Minibinder substitutions against a STAS/SEC14 domain protein

The surface covered by the binder consisted mainly of two target loops and the start of an adjoining helix, where exposed valine, proline and leucine side chains lay among serines and lysines. The target was a STAS/SEC14 domain-containing protein from Eubacteriales, and the binder was a helical miniprotein of 68 residues. All structures were predicted, and the binding outcomes were computed from them rather than measured.

Target sequence: MELIHTINKPEGYCGIIKGRNILKSAGVGVWKPEYVEDLIKNLLELAKNFQGEDFAYIADPSNMSPILSKETSAAFTKLHSVLGKAGCKAVAFLDGNTAAMKLQSQKHQNLSEVKEMLVLHFKTEEEALNWLGEMGI

Starting binder: MDEKTKKKFVALHFAIEARQSLFPEGSKQYLALEKIKEEMEPLYLDEVATEEDVEKYGELFKEFLKNN

Backbone model:
Amino acid sequence: MELIHTINKPEGYCGIIKGRNILKSAGVGVWKPEYVEDLIKNLLELAKNFQGEDFAYIADPSNMSPILSKETSAAFTKLHSVLGKAGCKAVAFLDGNTAAMKLQSQKHQNLSEVKEMLVLHFKTEEEALNWLGEMGI
Amino acid sequence: MDEKTKKKFVALHFAIEARQSLFPEGSKQYLALEKIKEEMEPLYLDEVATEEDVEKYGELFKEFLKNN
């Protein structure tokens, strides 16, 4: 799907899925906590385009290295909390299907302040978009 | 940090975490393994871990296992 309002960095990108209330980001390599803080800021700014309506988030960690740093992990927990408080109802991960990555993403959600935000994992963006469409997004 | 070294470092980290999960938070054993992970973190985060680092922390973990 086409992204609009895309923000590109060496460590990844984020934007809006054209025509839908869906944020997307993708990461590359070993992520530092300051990359996550910058991503949070950019995702919240992008979410203003949804004008207070409910939205969802597609995260593509497939080109990221596993998160081993406590500080980076805490920043991702904060990302889940902040997005959920801002109206995010669901997160779809386009992961490489490793058990370690799935456990990390679920841990971040479980530790977040917004436990009712739904989190599922998919192999393809099309599958994630279909699931989010079933939720009315 | 090359891909081979990174994979070994990641595998060691998760092996340490798996063993650590057998001990209560705050126990001597839990904290000892936490310290090993804390020393490993900046090397991974800054992408400067070497094969010597993998060997160093692997030996620390091996010594932990002999006594715990």
């Amino acid at each position: 799907m086409e992204l609009i309002h895309t923000i590109n960095k060496p460590e990844g990108y984020c934007g809006i899925i054209k025509g839908r209330n869906i944020l997307k980001s993708a990461g590359v390599g070993v992520w530092k906590p300051e990359y996550v803080e910058d991503l949070i800021k950019n995702l919240l700014e992008l979410a203003k385009n949804f004008q207070g309506e409910d939205f969802a988030y597609i995260a593509d960690p497939s080109n990221m290295s596993p998160i081993l740093s406590k500080e980076t992990s805490a920043a991702f927990t904060k990302l889940h909390s902040v997005l959920g408080k801002a109206g995010c109802k669901a997160v779809a991960f386009l992961d490489g299907n490793t058990a370690a990555m799935k456990l990390q993403s679920q841990k971040h959600q479980n530790l977040s302040e917004v436990k009712e935000m739904l989190v599922l994992h998919f192999k393809t963006e099309e599958e994630a978009l279909n699931w989010l469409g079933e939720m009315g997004i | 940090m090359d891909e081979k070294t990174k994979k070994k470092f990641v595998a060691l980290h998760f092996a340490i975490e798996a063993r650590q999960s057998l001990f209560p938070e705050g126990s001597k054993q839990y904290l000892a393994l936490e310290k090993i992970k804390e020393e490993m973190e900046p090397l991974y985060l800054d992408e400067v871990a070497t094969e010597e680092d993998v060997e160093k922390y692997g030996e620390l973990f091996k010594e932990f296992l002999k006594n715990n």

In the starting model, binder helix 1 placed K6, V10, H13 and F14 along target S65, P66 and L68. Helix 2 brought E34 and E41 to target K70, Y44 to target V30, P66 and L68, and L45 to target K32 and P33. Binder E47, in the following loop, rested on target V30. Each variant was made from and compared with the best design so far, called the template. All substitutions were in the binder.

1. F9->L/V10->L was predicted to bind far worse. In helix 1, V10 had rested on target P66, while F9 only grazed target L68. The variant could not be placed reliably on the target. The longer leucine may have crowded the proline, or the loss of the ring at position 9 may have mattered, but the two effects were not separated.

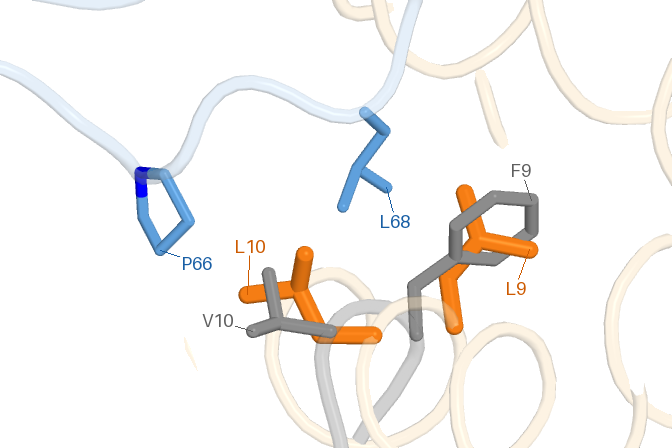
V10->L and F9->L with target P66 and L68, using gray for old side chains, orange for new ones and blue for target residues. The close-ups each come from a single predicted structure, whose polar contacts are dashed; some don't hold up in repeat predictions, and the text doesn't count them.

2. H13->F/E47->Q was computed to be favorable and became the template. Position 13 in helix 1 still lay against target L68, and loop position 47 against target V30. Phenylalanine is a less polar partner for leucine than histidine is, and glutamine removes a charge beside valine. Either could have supplied the gain.

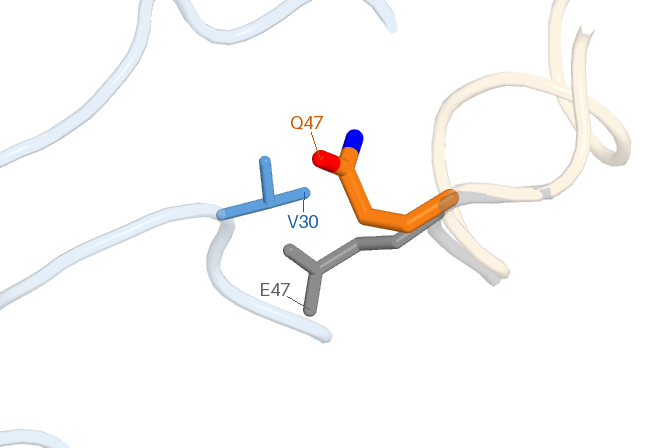
E47->Q with target V30.

3. With E38->D/E41->L, the modelled interaction got stronger, and both substitutions were carried forward. In helix 2, the shorter D38 gave up the salt bridge from E38 to target K70. L41 kept the glutamate's contact with target S69 and also reached L68. Binder K6 gained packing against target S65, while Y44 lost its packing against P66. A nonpolar residue at 41 plausibly outweighed these losses, though it was not tested alone here.

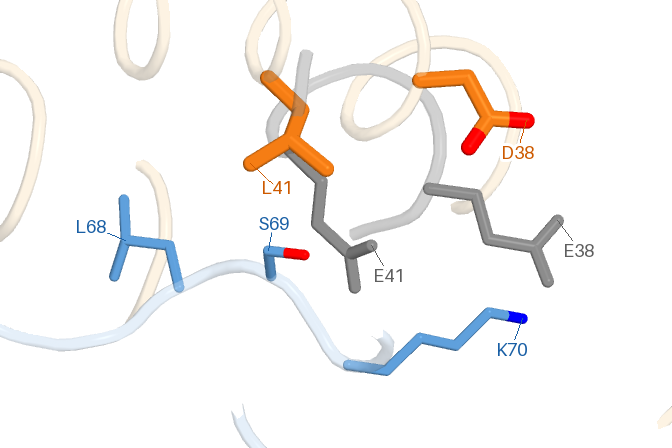
E41->L and E38->D with target L68, S69 and K70.

4. P24->L was predicted to be tolerated, with no real change, and was not adopted. Neither proline nor leucine at this loop position kept up any contact with the target, so the added hydrophobic surface apparently had no partner.

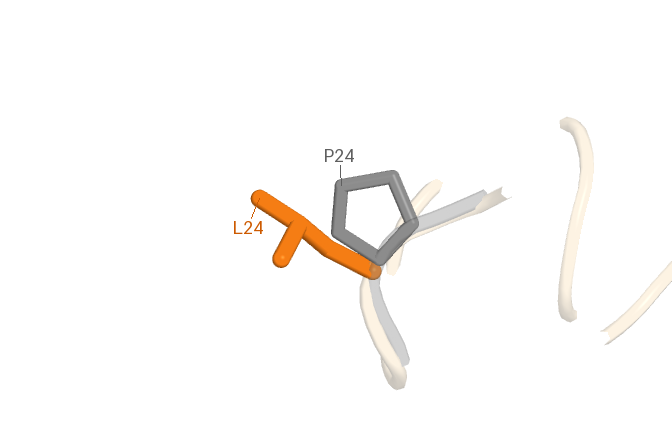
P24->L, with no target residue near enough to be drawn.

5. Q47->H was predicted to be severely damaging. Histidine lay against target V30 just as glutamine had, so the contacts did not explain the drop. A rigid ring may have fitted this loop position less well than a flexible amide.

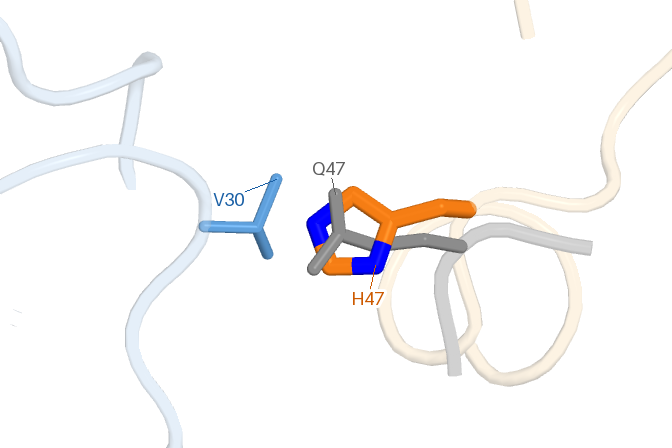
Q47->H with target V30.

6. L41->V was expected to be a stronger binder and became the template. Valine stayed against target S69 but no longer reached L68, so the gain did not come from additional contact. A compact nonpolar side chain may have let helix 2 settle more comfortably against the target loop.

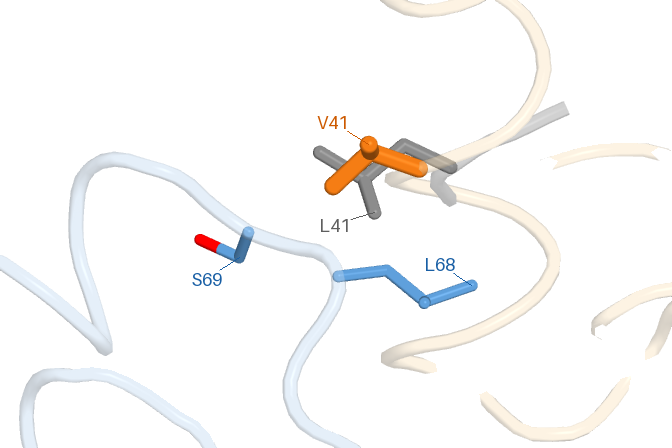
L41->V with target L68 and S69.

7. F13->H/L45->A was computed to be strongly unfavorable. Histidine still met target L68, but with a more polar ring. In helix 2, L45 had lain against target K32 and S69, whereas alanine merely brushed V30 and K32. Binder V41 picked up a contact with target L68. The shrunken side chain at 45 was a plausible cause, although the return to histidine could also have contributed.

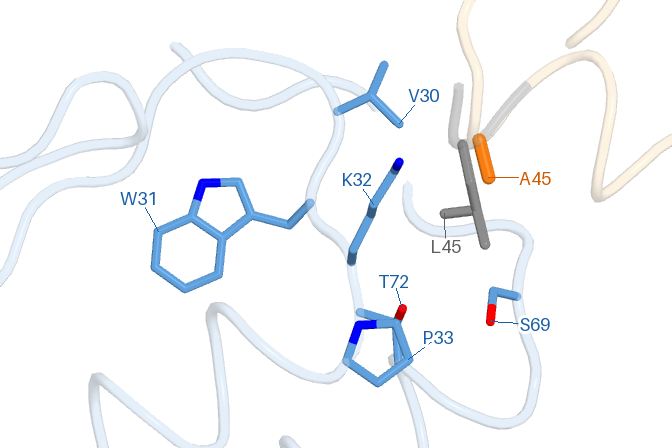
L45->A with target V30, W31, K32, P33, S69 and T72.

8. For E34->Y/Y44->M, the modelled interaction got much weaker, and no dependable binding position emerged. In the template's helix 2, E34 formed a salt bridge with target K70, while Y44 contacted target V30 and L68 and hydrogen-bonded to the backbone of P66. Tyrosine at 34 lacks the charge, and methionine at 44 lacks both ring and hydroxyl. Their separate costs were unresolved.

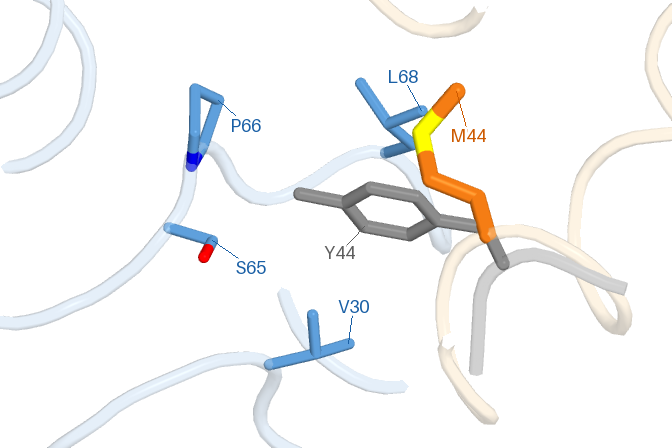
Y44->M, with the variant overlaid on the earlier design's pose, beside target V30, S65, P66 and L68.

9. E34->Q was computed to be about neutral, and the template kept glutamate. The salt bridge to target K70 became a hydrogen bond to the same lysine. This suggested that a polar partner was enough here and that the negative charge was dispensable.

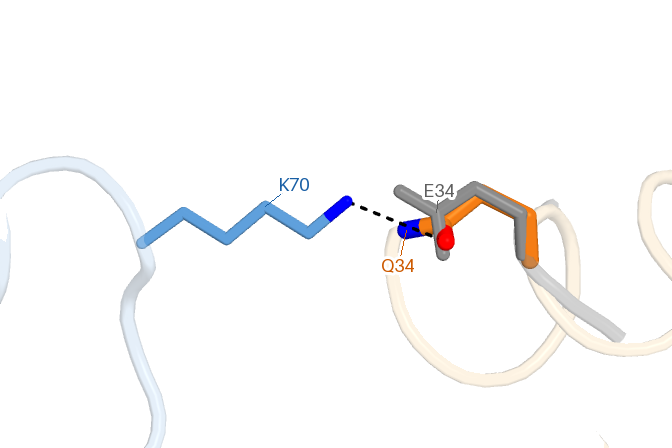
E34->Q with target K70.

10. V41->E/V48->I was expected to be a far weaker binder. E41 retained the contact with target S69 and formed a salt bridge with K70, but also brought its charge close to target E71. Binder D38 gained a salt bridge to target K70, and Y44 regained packing against P66. Loop position 48 had no lasting target contact in either form. Repulsion and the cost of stripping water from a carboxylate may have outweighed the gains, though an indirect effect of I48 remained possible.

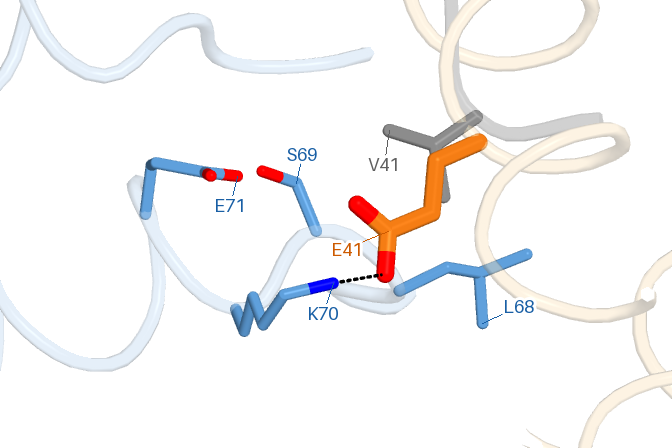
V41->E with target L68, S69, K70 and E71.

11. F13->L/Y44->N was predicted to bind much worse. Both original rings had lain against target L68, and Y44 had also engaged target V30 and the P66 backbone. The model no longer settled on a clear binding arrangement. Leucine preserves nonpolar character, whereas asparagine is short and polar, making position 44 the likelier, though unproven, source of the loss.

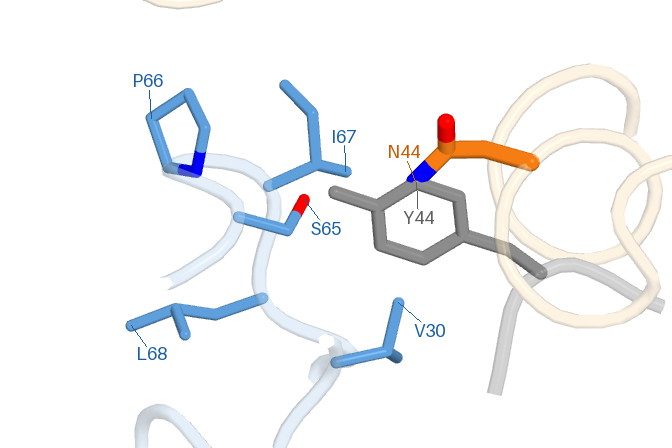
Y44->N with target V30, S65, P66, I67 and L68.

12. Y44->S was predicted to be highly damaging on its own, and its placement on the target was uncertain. Serine keeps a hydroxyl but is probably too short to reach the backbone of target P66, and it has no ring to cover V30 and L68. Losing this tyrosine could therefore also have accounted for the outcomes of variants 8 and 11.

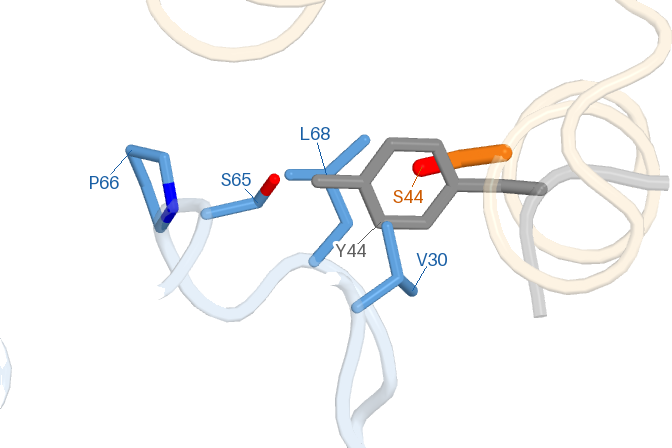
Y44->S with target V30, S65, P66 and L68.

13. With D38->E/L45->F, the modelled interaction became far weaker. E38 restored the salt bridge to target K70, and F45 added target V30 to the leucine's contacts with K32 and S69. These gains did not explain the result. The bulky ring may have fitted poorly between the two target loops, but it was not tested alone.

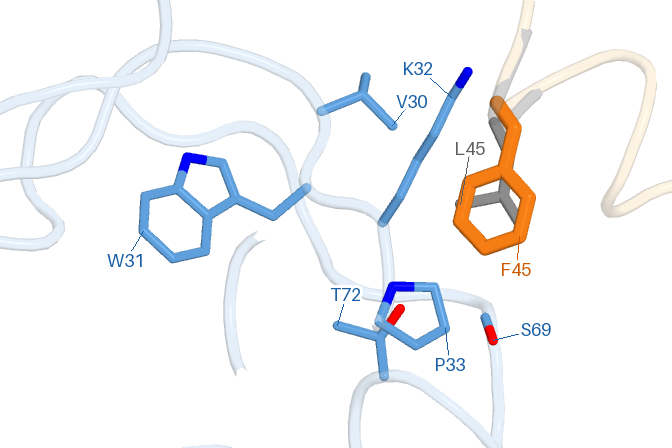
L45->F with target V30, W31, K32, P33, S69 and T72.

14. L45->M/Q47->K was computed to be very unfavorable. Methionine reached target V30 as well as K32 and S69, and binder V41 gained contact with target L68. However, K47 hardly met target V30, and binder D46 lost its salt bridge to target K32. The new positive charge may have disturbed that pairing, or methionine may have shifted the target lysine.

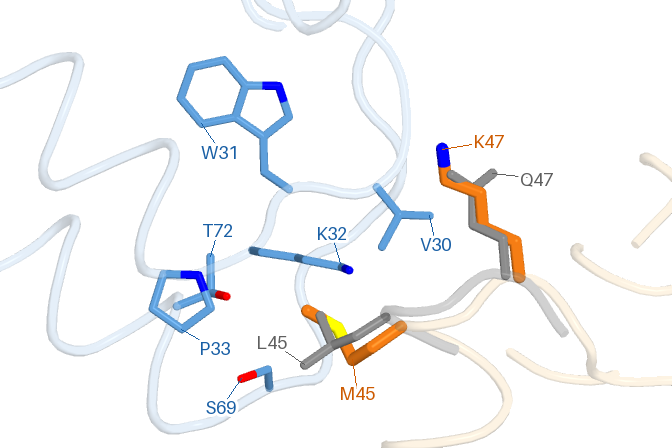
L45->M and Q47->K with target V30, W31, K32, P33, S69 and T72.

15. V41->E/Q47->E was predicted to bind worse. E41 contacted target L68 and S69 and made both a salt bridge and a backbone hydrogen bond to K70, but again sat near the like charge of E71. E47 stayed on target V30. Binder D38 gained a salt bridge to target K70, and L45 touched P33. As in variant 10, extra polar contacts apparently failed to pay for charge at the interface, although either glutamate could have been responsible.

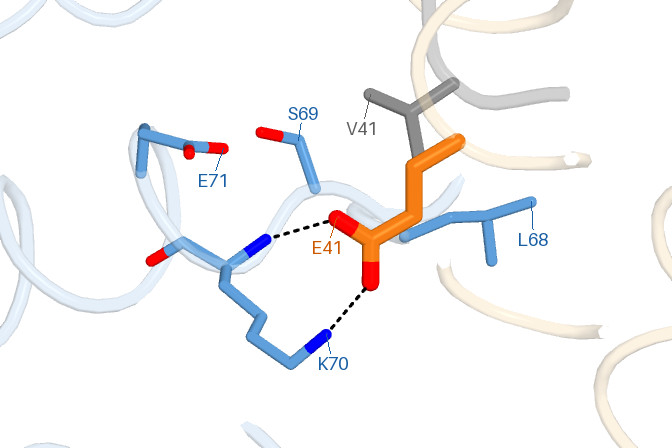
V41->E with target L68, S69, K70 and E71.

16. D38->K left predicted binding essentially unchanged and was not kept. Neither side chain held a stable contact with the target, and binder Y44 regained packing against target P66. The tolerance of a charge reversal suggested that position 38 contributed little in this template.

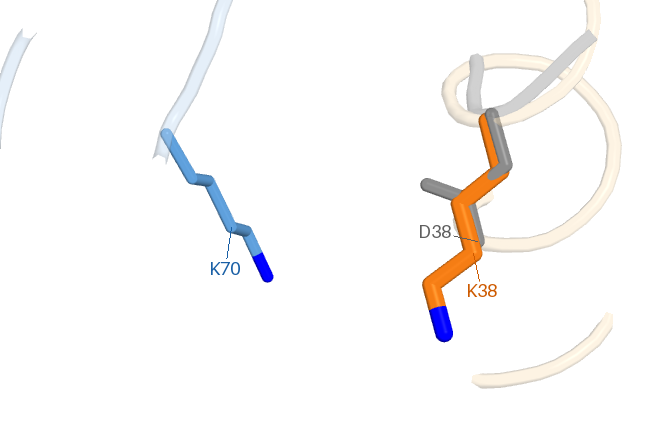
D38->K with target K70.

17. F13->Y/F14->Y was expected to be a weaker binder. In helix 1, Y13 stayed against target L68 and added a hydrogen bond to its backbone. Y14 also kept L68 but lost the phenylalanine's contact with target P66. That loss, or the cost of placing hydroxyls on a nonpolar patch, may have exceeded the value of the new bond.

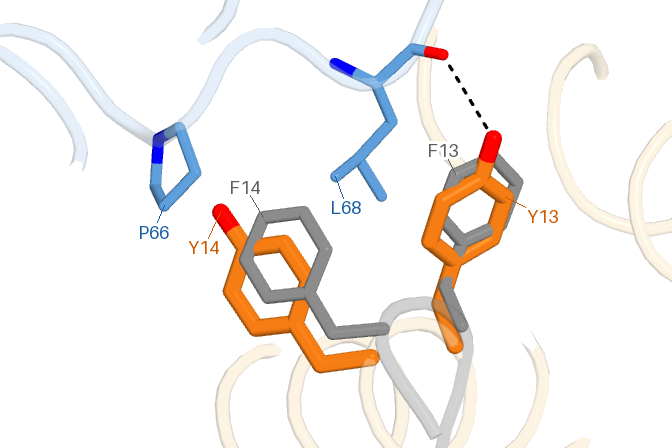
F14->Y and F13->Y with target P66 and L68.

18. V41->T/L45->A was predicted to be heavily damaging, and the binder found no well-defined position on the target. V41 had contacted target S69, and L45 both K32 and S69. Threonine resembles valine in shape but is polar, while alanine removes most of the leucine side chain. The large loss shared with variant 7 pointed toward L45->A without clearing threonine.

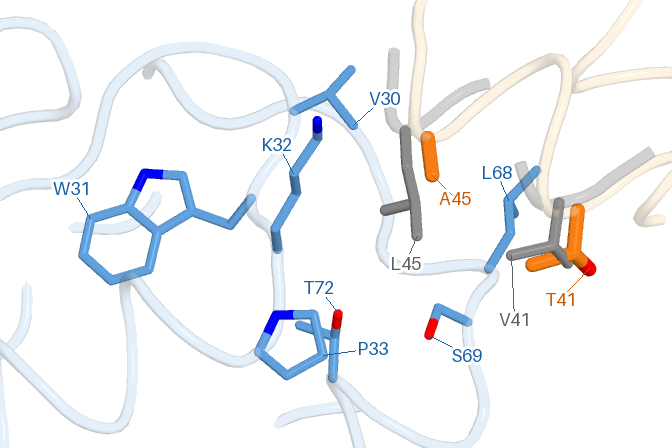
L45->A and V41->T with target V30, W31, K32, P33, L68, S69 and T72.

The best design overall was variant 6, carrying H13->F/E38->D/E41->V/E47->Q relative to the start. It was predicted to bind far better than the starting binder, and its interface was modelled with confidence.

Final binder: MDEKTKKKFVALFFAIEARQSLFPEGSKQYLALEKIKDEMVPLYLDQVATEEDVEKYGELFKEFLKNN

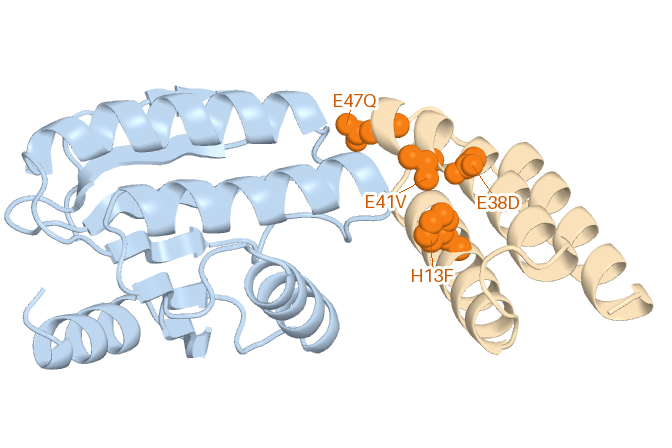
The whole final complex, with the target in pale blue, the binder in pale orange and side chains that differ from the start as orange spheres.

The predictions favored close nonpolar packing around target V30, P66, L68 and S69. The clearest requirement was binder Y44, which combined ring packing with a hydrogen bond to the target backbone. Compact valine was preferred at binder position 41, and glutamine did much better than histidine at 47. The best design also kept V10 on target P66, phenylalanines at 13 and 14 on L68, and L45 against K32 and S69, although the evidence for these came from paired substitutions.

Polar contacts completed the interface, with binder K6 meeting target S65, D46 pairing with target K32, and either glutamate or glutamine at 34 serving target K70. Binder positions 24 and 38 accepted very different side chains. The predictions argued against replacing Y44 and, less directly, against glutamate at 41 near target E71, added hydroxyls on the helix 1 rings, and smaller, bulkier or more flexible replacements for L45. Extra salt bridges did not by themselves bring stronger predicted binding.